# Substitutions in a nanobody against a Nocardiopsaceae immunity protein

The target is a contact-dependent growth inhibition system immunity protein from Nocardiopsaceae, or possibly one domain of it.

Target sequence: METPEEKYKNLSYLFNCYLHQDWTIEGENLSEVFDSSQALQNLSGGIQREAETLLAEEYDNQFLDDIFFGQWGAGYEPEADGLDDWQHVLKEIVRYCDRYTEVE

Starting nanobody, numbered sequentially like the target: QVQLVESGGGLVQAGDSLRLSCAASGLTSSKYAMGWFRQAPGREREFVASITWLGNTRYGTDSVKGRFAISRDNAKNTMYLQMNSLKPEDTAVYYCAALVVTDDNDAEYYWGQGTQVTVSS

Predicted structure:
């Protein structure tokens, strides 16, 4: 059985390497973090697919809290972008990833 | 090619300490995470601890906090897990893992072969 870290490895990378406890060194919100990092922009396709998959599972807020705050140790919180919960964060991640998946 | 080699496992008594080592080679990215997972017989693999390229550490359950400490030696490209006050419930195979970005613009986990830790009561 795959762990969430294995199943959502691109999201796990995003949180372990960028949205960790010192996440504000890259920016003040999701948009700035993505805009500041070519590596994240290059991963945007995988991040987007995994965010879409997680949204499609329709997990409740408690389950998502357990994944993000518990298993992935998120330092970033939805309120940094004025968002209510992880469902809205995931939708914003999908939206921002559109900016980087259409490379000319 | 990324390769991870664990060492330091063994049989000890409750209350003892062990230090696990993970020697890494082939890491070409400057931003990555390394960590330890463990799996006891009949249980799901669980996260133990991780450390990032910036030195940010994260620990799994409250039961390992305060007893385990993750660290790294940049000169040796080696990660360590110091396990103190070991309990029988810490018995498991411990796996070193690295999370890195590949040339295919995808993140991947690389795993060592595991090292057995057995804590007798």
């Amino acid at each position: 059985m795959e762990t969430p870290e294995e199943k959502y490895k691109n999201l796990s990378y995003l949180f372990n390497c960028y949205l960790h406890q010192d996440w504000t060194i890259e920016g003040e919100n999701l948009s700035e973090v993505f805009d500041s990092s070519q590596a994240l922009q290059n991963l945007s396709g995988g991040i987007q697919r995994e965010a879409e998959t997680l949204l499609a599972e329709e997990y409740d807020n408690q389950f998502l809290d357990d994944i993000f705050f518990g298993q992935w140790g998120a330092g970033y919180e939805p309120e940094a972008d004025g968002l209510d919960d992880w469902q809205h964060v995931l939708k914003e991640i999908v939206r921002y990833c559109d900016r980087y998946t259409e490379v000319e | 090619q990324v390769q991870l080699v664990e060492s330091g496992g063994g049989l000890v008594q409750a209350g003892d300490s062990l230090r696990l080592s993970c020697a890494a080679s082939g890491l070409t990215s400057s931003k990555y995470a390394m960590g330890w997972f463990r799996q006891a017989p009949g249980r799901e693999r669980e996260f133990v601890a991780s450390i990032t390229w910036l030195g940010n550490t994260r620990y799994g359950t409250d039961s390992v906090k305060g007893r385990f400490a993750i660290s790294r030696d940049n000169a040796k490209n080696t990660m360590y897990l110091q396990m103190n006050s070991l309990k029988p419930e810490d018995t498991a195979v411990y796996y070193c893992a690295a999370l890195v970005v590949t040339d295919d613009n995808d993140a991947e986990y690389y795993w060592g072969q595991g090292t057995q830790v057995t804590v007798s009561s």

Every structure and every change in binding described here is computed rather than measured.

## 1. K31N and A107Y

Once K31N and A107Y are introduced, the predicted interaction weakens sharply. In the starting design, K31 in CDR1 forms a salt bridge with target E26 and rests against Y18, while A107 in CDR3 sits against target N10 and Y13. Asparagine removes the charge, and tyrosine may crowd the helix. The variant cannot be placed reliably, and neither substitution can be blamed alone. The starting sequence remains the working design.

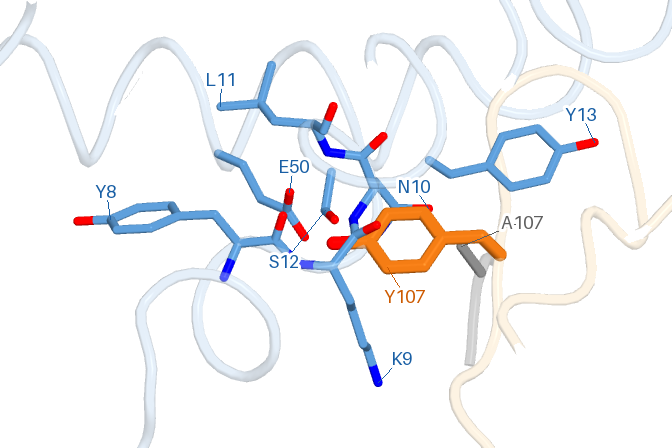
A107Y laid onto the earlier pose near target K9, N10 and Y13, with the old side chain gray, the new one orange and target residues blue. Here and below, any dashes link polar atoms that lie close in one sampled model; the text goes by what most predictions agree on, which may be fewer bonds.

## 2. D106E

All told, the D106E variant is predicted to bind about as well as the working design. Aspartate at this CDR3 position pairs with target K9 and hydrogen-bonds to N10. The longer glutamate keeps N10 but pairs with R49 instead. Trading one positive partner for another seems an even exchange, and D106 stays.

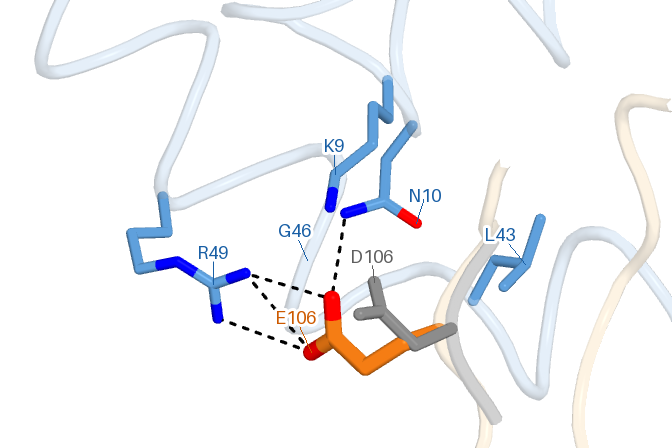
D106E with target K9, N10 and R49.

## 3. A33G and Y109R

Here the binder carries A33G and Y109R, and is predicted to fall far short of the working design. A33 in CDR1 touches target N16, and Y109 in CDR3 lies across target E5, E6 and K9. Glycine removes a methyl group, while arginine replaces a flat ring with a positive charge near K9. Either could matter, but no dependable model of the complex emerges. Both are dropped.

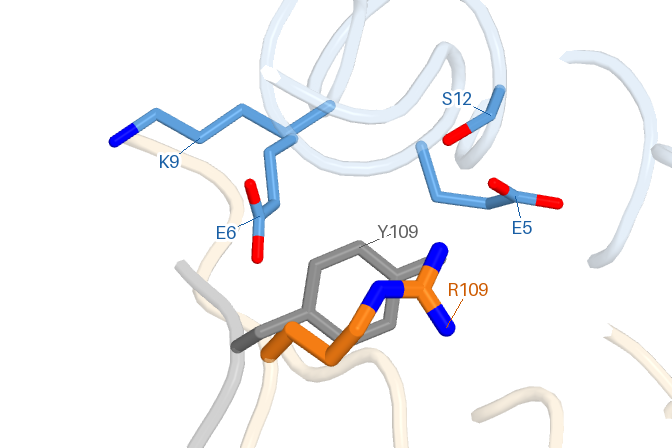
Y109R with target E5, E6, K9 and S12.

## 4. L99S

The complex bearing L99S is likely looser than that of the working design. L99 in CDR3 nestles against target S12 and Y13, whereas serine only grazes Y13, N16 and C17. A small polar group probably leaves this space underfilled. New hydrogen bonds from binder R58 and W111 do not make up the difference, so leucine stays.

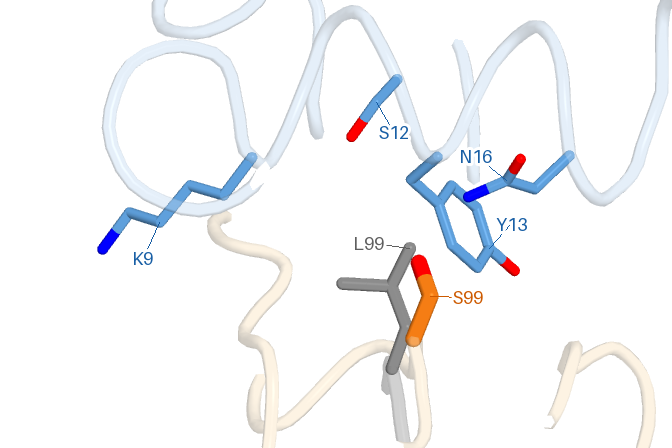
L99S with target K9, S12, Y13 and N16.

## 5. L99E

With L99E in place, the computed interaction becomes much weaker. There is no trustworthy arrangement to inspect, but leucine's contacts with target S12 and Y13 suggest a reason. A carboxylate tucked there would shed water, perhaps without finding a compensating partner. The substitution is discarded.

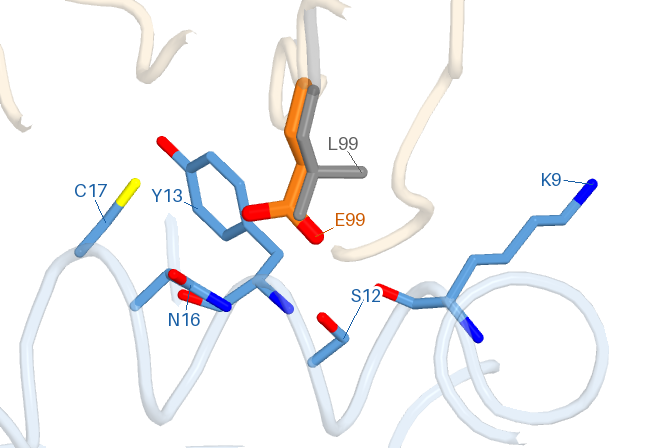
L99E laid onto the earlier pose near target K9, S12, Y13 and N16.

## 6. L99M

The L99M variant is expected to bind more weakly. Methionine is hydrophobic and still meets target S12 and Y13, so its own contacts do not explain the result. Elsewhere, binder A33, Y109 and W111 lose touch with target N16, K9 and E6, respectively. Leucine's branched shape may seat the binder better than a flexible chain does, and it is retained.

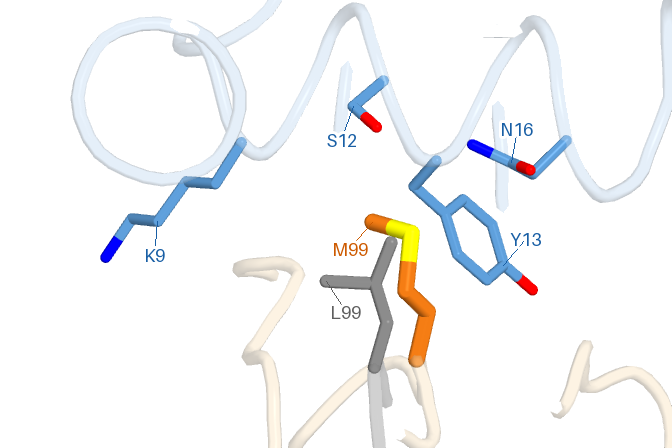
L99M with target K9, S12, Y13 and N16.

## 7. A33I

Carrying A33I, the binder is predicted to outperform the working design. Alanine reaches only target N16, but isoleucine also reaches Y13 and C17, and binder W53 now meets Y13 too. Binder L99 shifts from target S12 toward K9, and K31 loses its salt bridge with E26. Fuller nonpolar packing against the helix apparently outweighs that loss. A33I joins the working design.

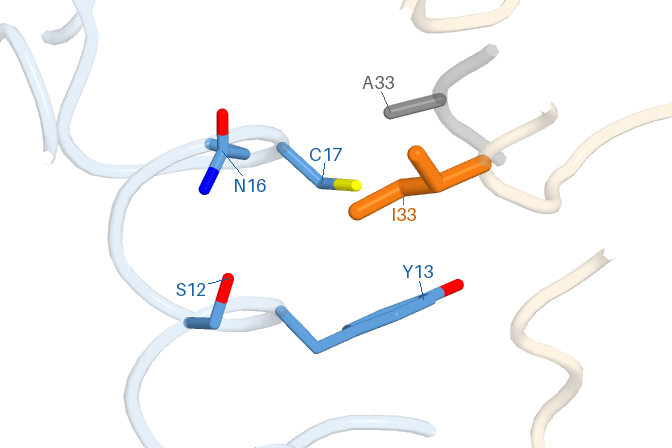
A33I with target S12, Y13, N16 and C17.

## 8. I33N and D106Q

With I33N and D106Q, the complex is likely looser. Asparagine merely brushes target Y13, N16 and C17, which isoleucine covers well. D106, which in the working design forms salt bridges with both target K9 and R49, becomes a neutral glutamine that hydrogen-bonds to N10 and R49. Lost packing and lost charge are both plausible causes, and neither substitution is kept.

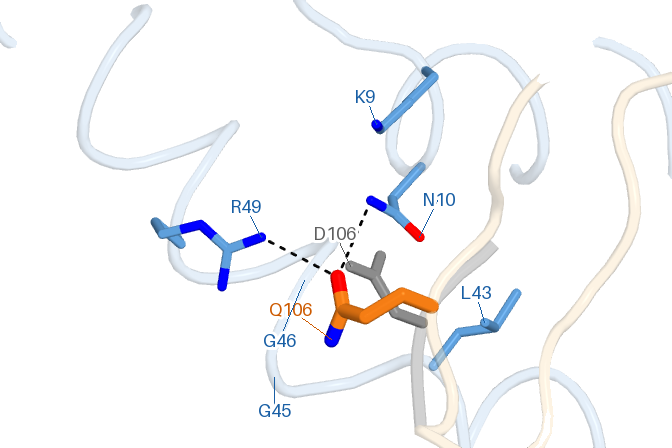
D106Q with target K9, N10 and R49.

## 9. Y109F

Once Y109F is introduced, the predicted interaction is essentially unaltered. Phenylalanine lacks the hydroxyl that bonds to the backbone of target E5, yet it still lies across E5, E6 and K9. This suggests that the ring does most of the work. With nothing gained, Y109 stays.

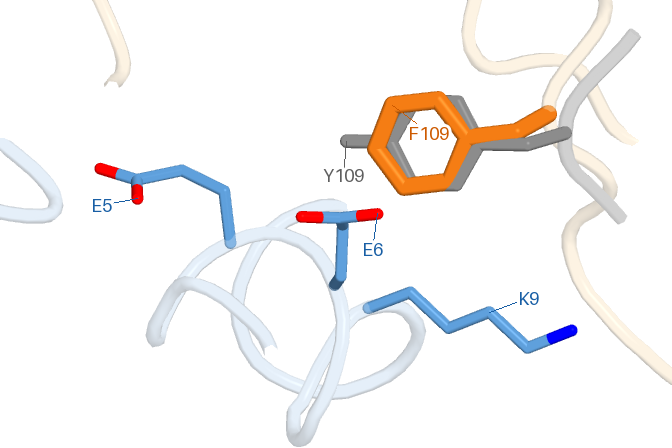
Y109F with target E5, E6 and K9.

## 10. N56D

Overall, the N56D variant is predicted to bind far more weakly, and its position on the target is uncertain. N56 in CDR2 only skims target N16 and H20, so its contacts hardly account for so large an effect. A negative charge may be unwelcome near this part of an acidic target. The working design keeps N56.

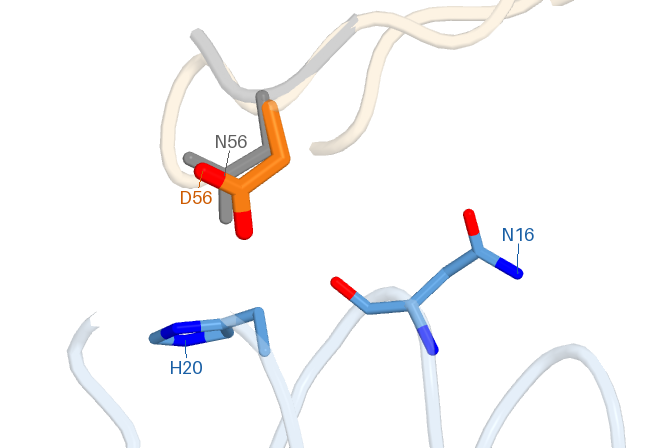
N56D laid onto the earlier pose near target N16 and H20.

## 11. E108D

This design carries E108D and roughly matches the working design in predicted binding. In the working design, E108 in CDR3 makes only glancing contact with target K9, whereas the shorter aspartate forms a salt bridge with it. Such pairs can be worth little when water competes for both charges, which may apply here. E108 stays.

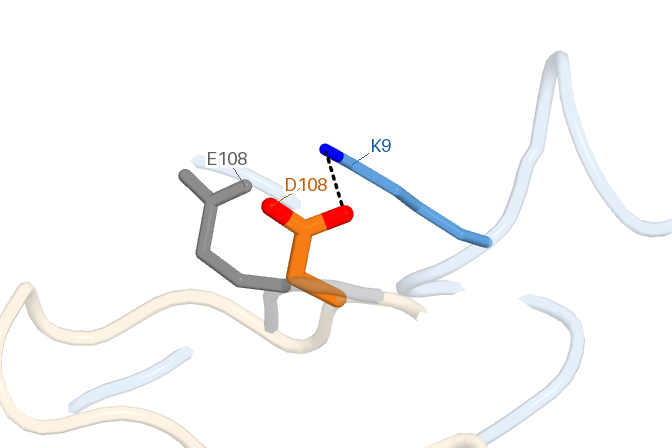
E108D with target K9.

## 12. L99N and E108P

The complex bearing L99N and E108P is likely far looser, and no reliable structure is obtained. Asparagine puts a polar amide where leucine presses against target K9 and Y13. Proline removes an acid near K9 and restricts the CDR3 backbone. The result fits the earlier losses at position 99, although proline could contribute as well. Both are set aside.

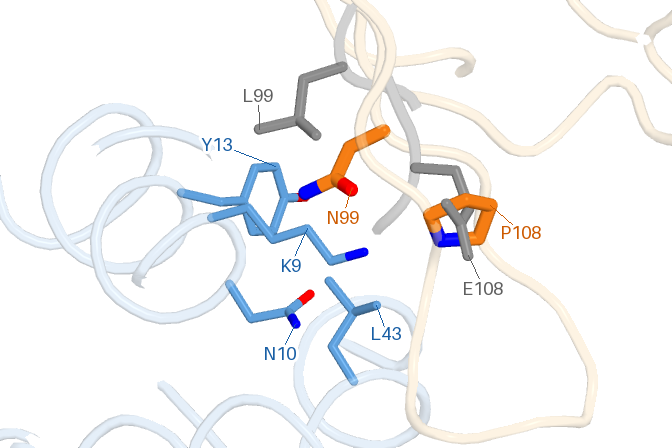
L99N and E108P with target K9, N10, Y13 and L43.

## 13. N105F and Y109N

When N105F and Y109N are introduced, the modelled interaction weakens greatly. At position 105 in CDR3, phenylalanine touches target N42 just as asparagine does. N109 keeps the hydrogen bond to the backbone of target E5 and the contact with K9, but no longer lies against E5 and E6. Since Y109F is tolerated, losing the ring is a reasonable suspect, though N105F is not tested alone. Neither is carried forward.

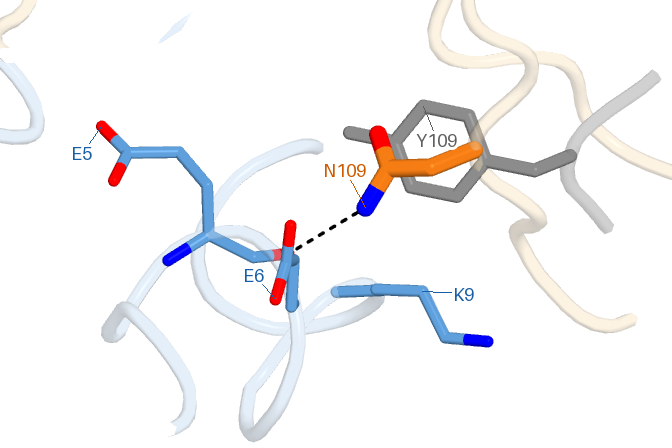
Y109N with target E5, E6 and K9.

## 14. R58G

All told, the R58G variant is predicted to bind more strongly. R58 in CDR2 forms a salt bridge with target E5, hydrogen-bonds to the Q71 backbone and leans on Q71 and W72. Glycine has only faint contact with G70, Q71 and G73. However, binder F47 now reaches target Q71, F37 reaches E6, and N56 bonds to the G73 backbone. Removing arginine may let its neighbors settle better, so a residue with many contacts is not necessarily helping. R58G joins A33I in the working design.

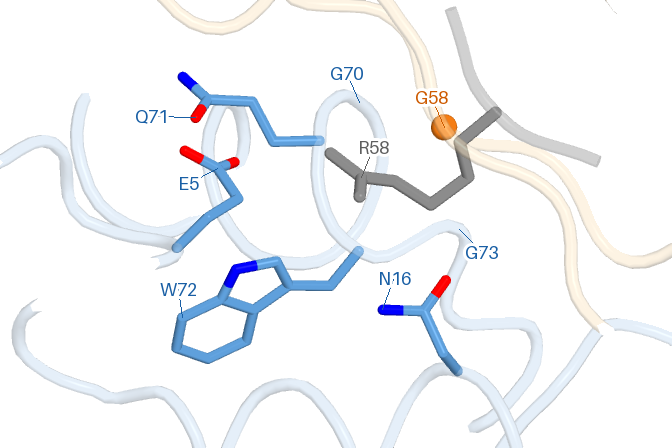
R58G with target E5, G70, Q71, W72 and G73.

## 15. N56Q

With N56Q, the binder is expected to underperform the working design. N56 now hydrogen-bonds to the target backbone at N16, Q21 and G73, and rests against H20. Glutamine keeps the bonds to Q21 and G73 but loses N16 and H20, and binder Y59 loses a backbone bond to target G70. Together with N56D, this suggests that both length and neutrality matter here. N56 stays.

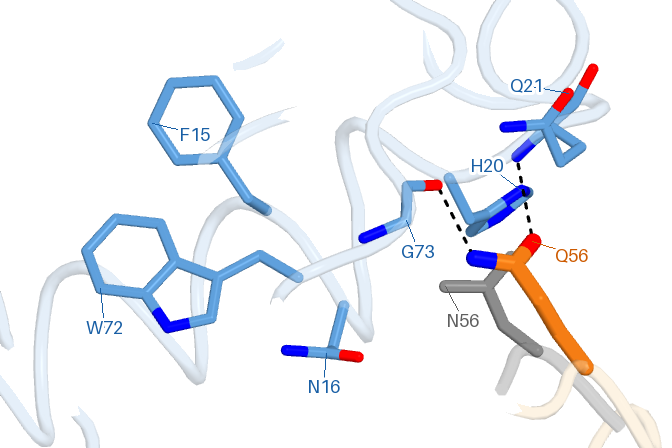
N56Q with target N16, H20, Q21 and G73.

## 16. G58Y and V101P

The complex bearing G58Y and V101P is likely tighter. Where glycine offers almost nothing, tyrosine lies against target N16 and W72 and hydrogen-bonds to the N16 backbone. Position 58 can therefore hold a large side chain, so arginine's drawback is probably not bulk alone.

In CDR3, proline keeps valine's contacts with target Y13 and L43, while binder N105 gains hydrogen bonds to the target backbone at N42 and G45. Proline may hold the loop in a suitable shape, but the two substitutions cannot be credited separately. Both enter the working design.

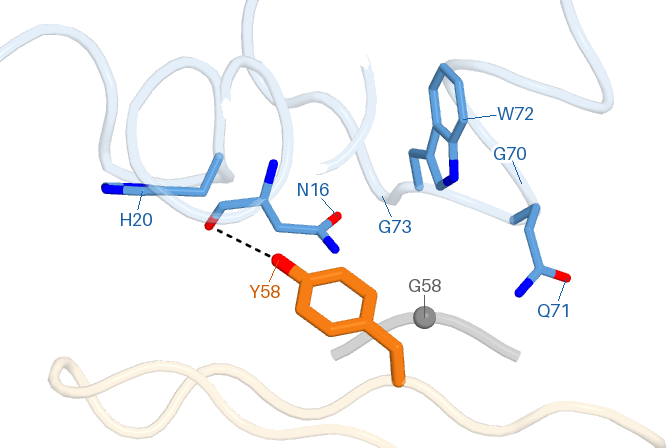
G58Y with target N16, H20, Q71 and W72.

## 17. T102S

After T102S is introduced, the predicted interaction remains about the same. Threonine and serine at this CDR3 position both sit at the fringe of target N42 and L43, and no other contact changes. The methyl group seems to contribute little, and T102 stays.

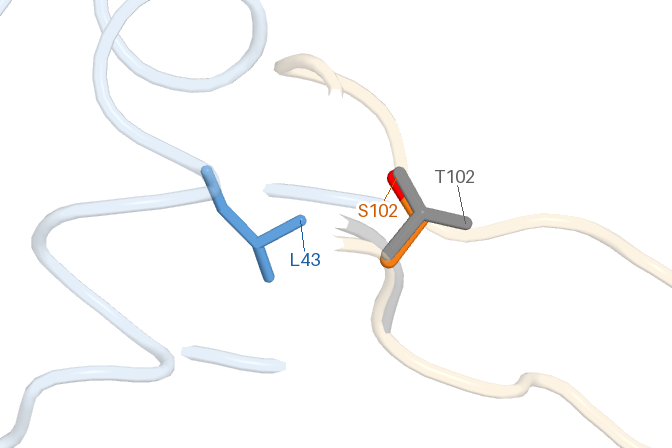
T102S with target L43.

## 18. L99W

The L99W variant is predicted to bind much more weakly, with no credible placement on the target. Leucine in the working design sits against target K9, and tryptophan's large, rigid rings may not fit there. As with methionine, being hydrophobic appears insufficient. L99 is retained.

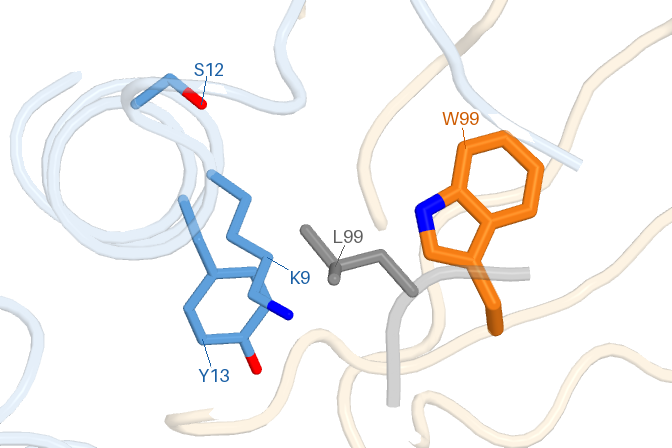
L99W with target K9, S12 and Y13.

## What this target wants from a binder

The best design overall is design 16, which differs from the start by A33I, R58Y and V101P. It is predicted to bind far better than the starting nanobody, and its interface is modelled with confidence.

Final sequence: QVQLVESGGGLVQAGDSLRLSCAASGLTSSKYIMGWFRQAPGREREFVASITWLGNTYYGTDSVKGRFAISRDNAKNTMYLQMNSLKPEDTAVYYCAALVPTDDNDAEYYWGQGTQVTVSS

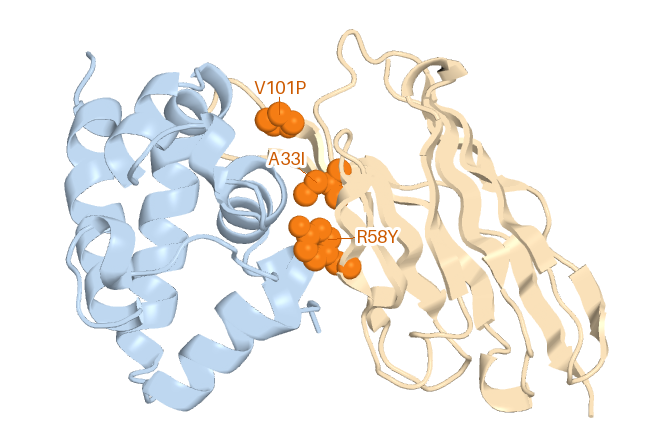
The whole final complex, with the target pale blue, the binder pale orange and side chains that differ from the start as orange spheres.

The predictions favor close nonpolar packing along the target's helical surface from E5 to C17. Binder I33 and W53 cover target Y13 and C17, and P101 meets Y13 and L43. Position 99, beside target K9, does best as leucine, since every replacement tried fares worse. Position 109 appears to need an aromatic ring across target E5, E6 and K9, with tyrosine or phenylalanine serving about equally. Framework residues F37, R45, F47 and W111 add contacts around target E5 and E6.

In CDR2, the predictions favor asparagine at 56, next to target H20, and glycine over arginine at 58. Tyrosine at 58, against target N16 and W72, does better still when paired with P101. In CDR3, either acid at 106 suits target N10 and the nearby positive charges, while N105 bonds to the target backbone at N42, G45 and G46. Conservative changes at 102 and 108 make little predicted difference.

The models argue against polar, charged, flexible or oversized replacements at 99, and against a negative charge or a longer amide at 56. On the weaker evidence of paired substitutions, they also discourage glycine or asparagine at 33, loss of the ring at 109, and combining K31N with A107Y.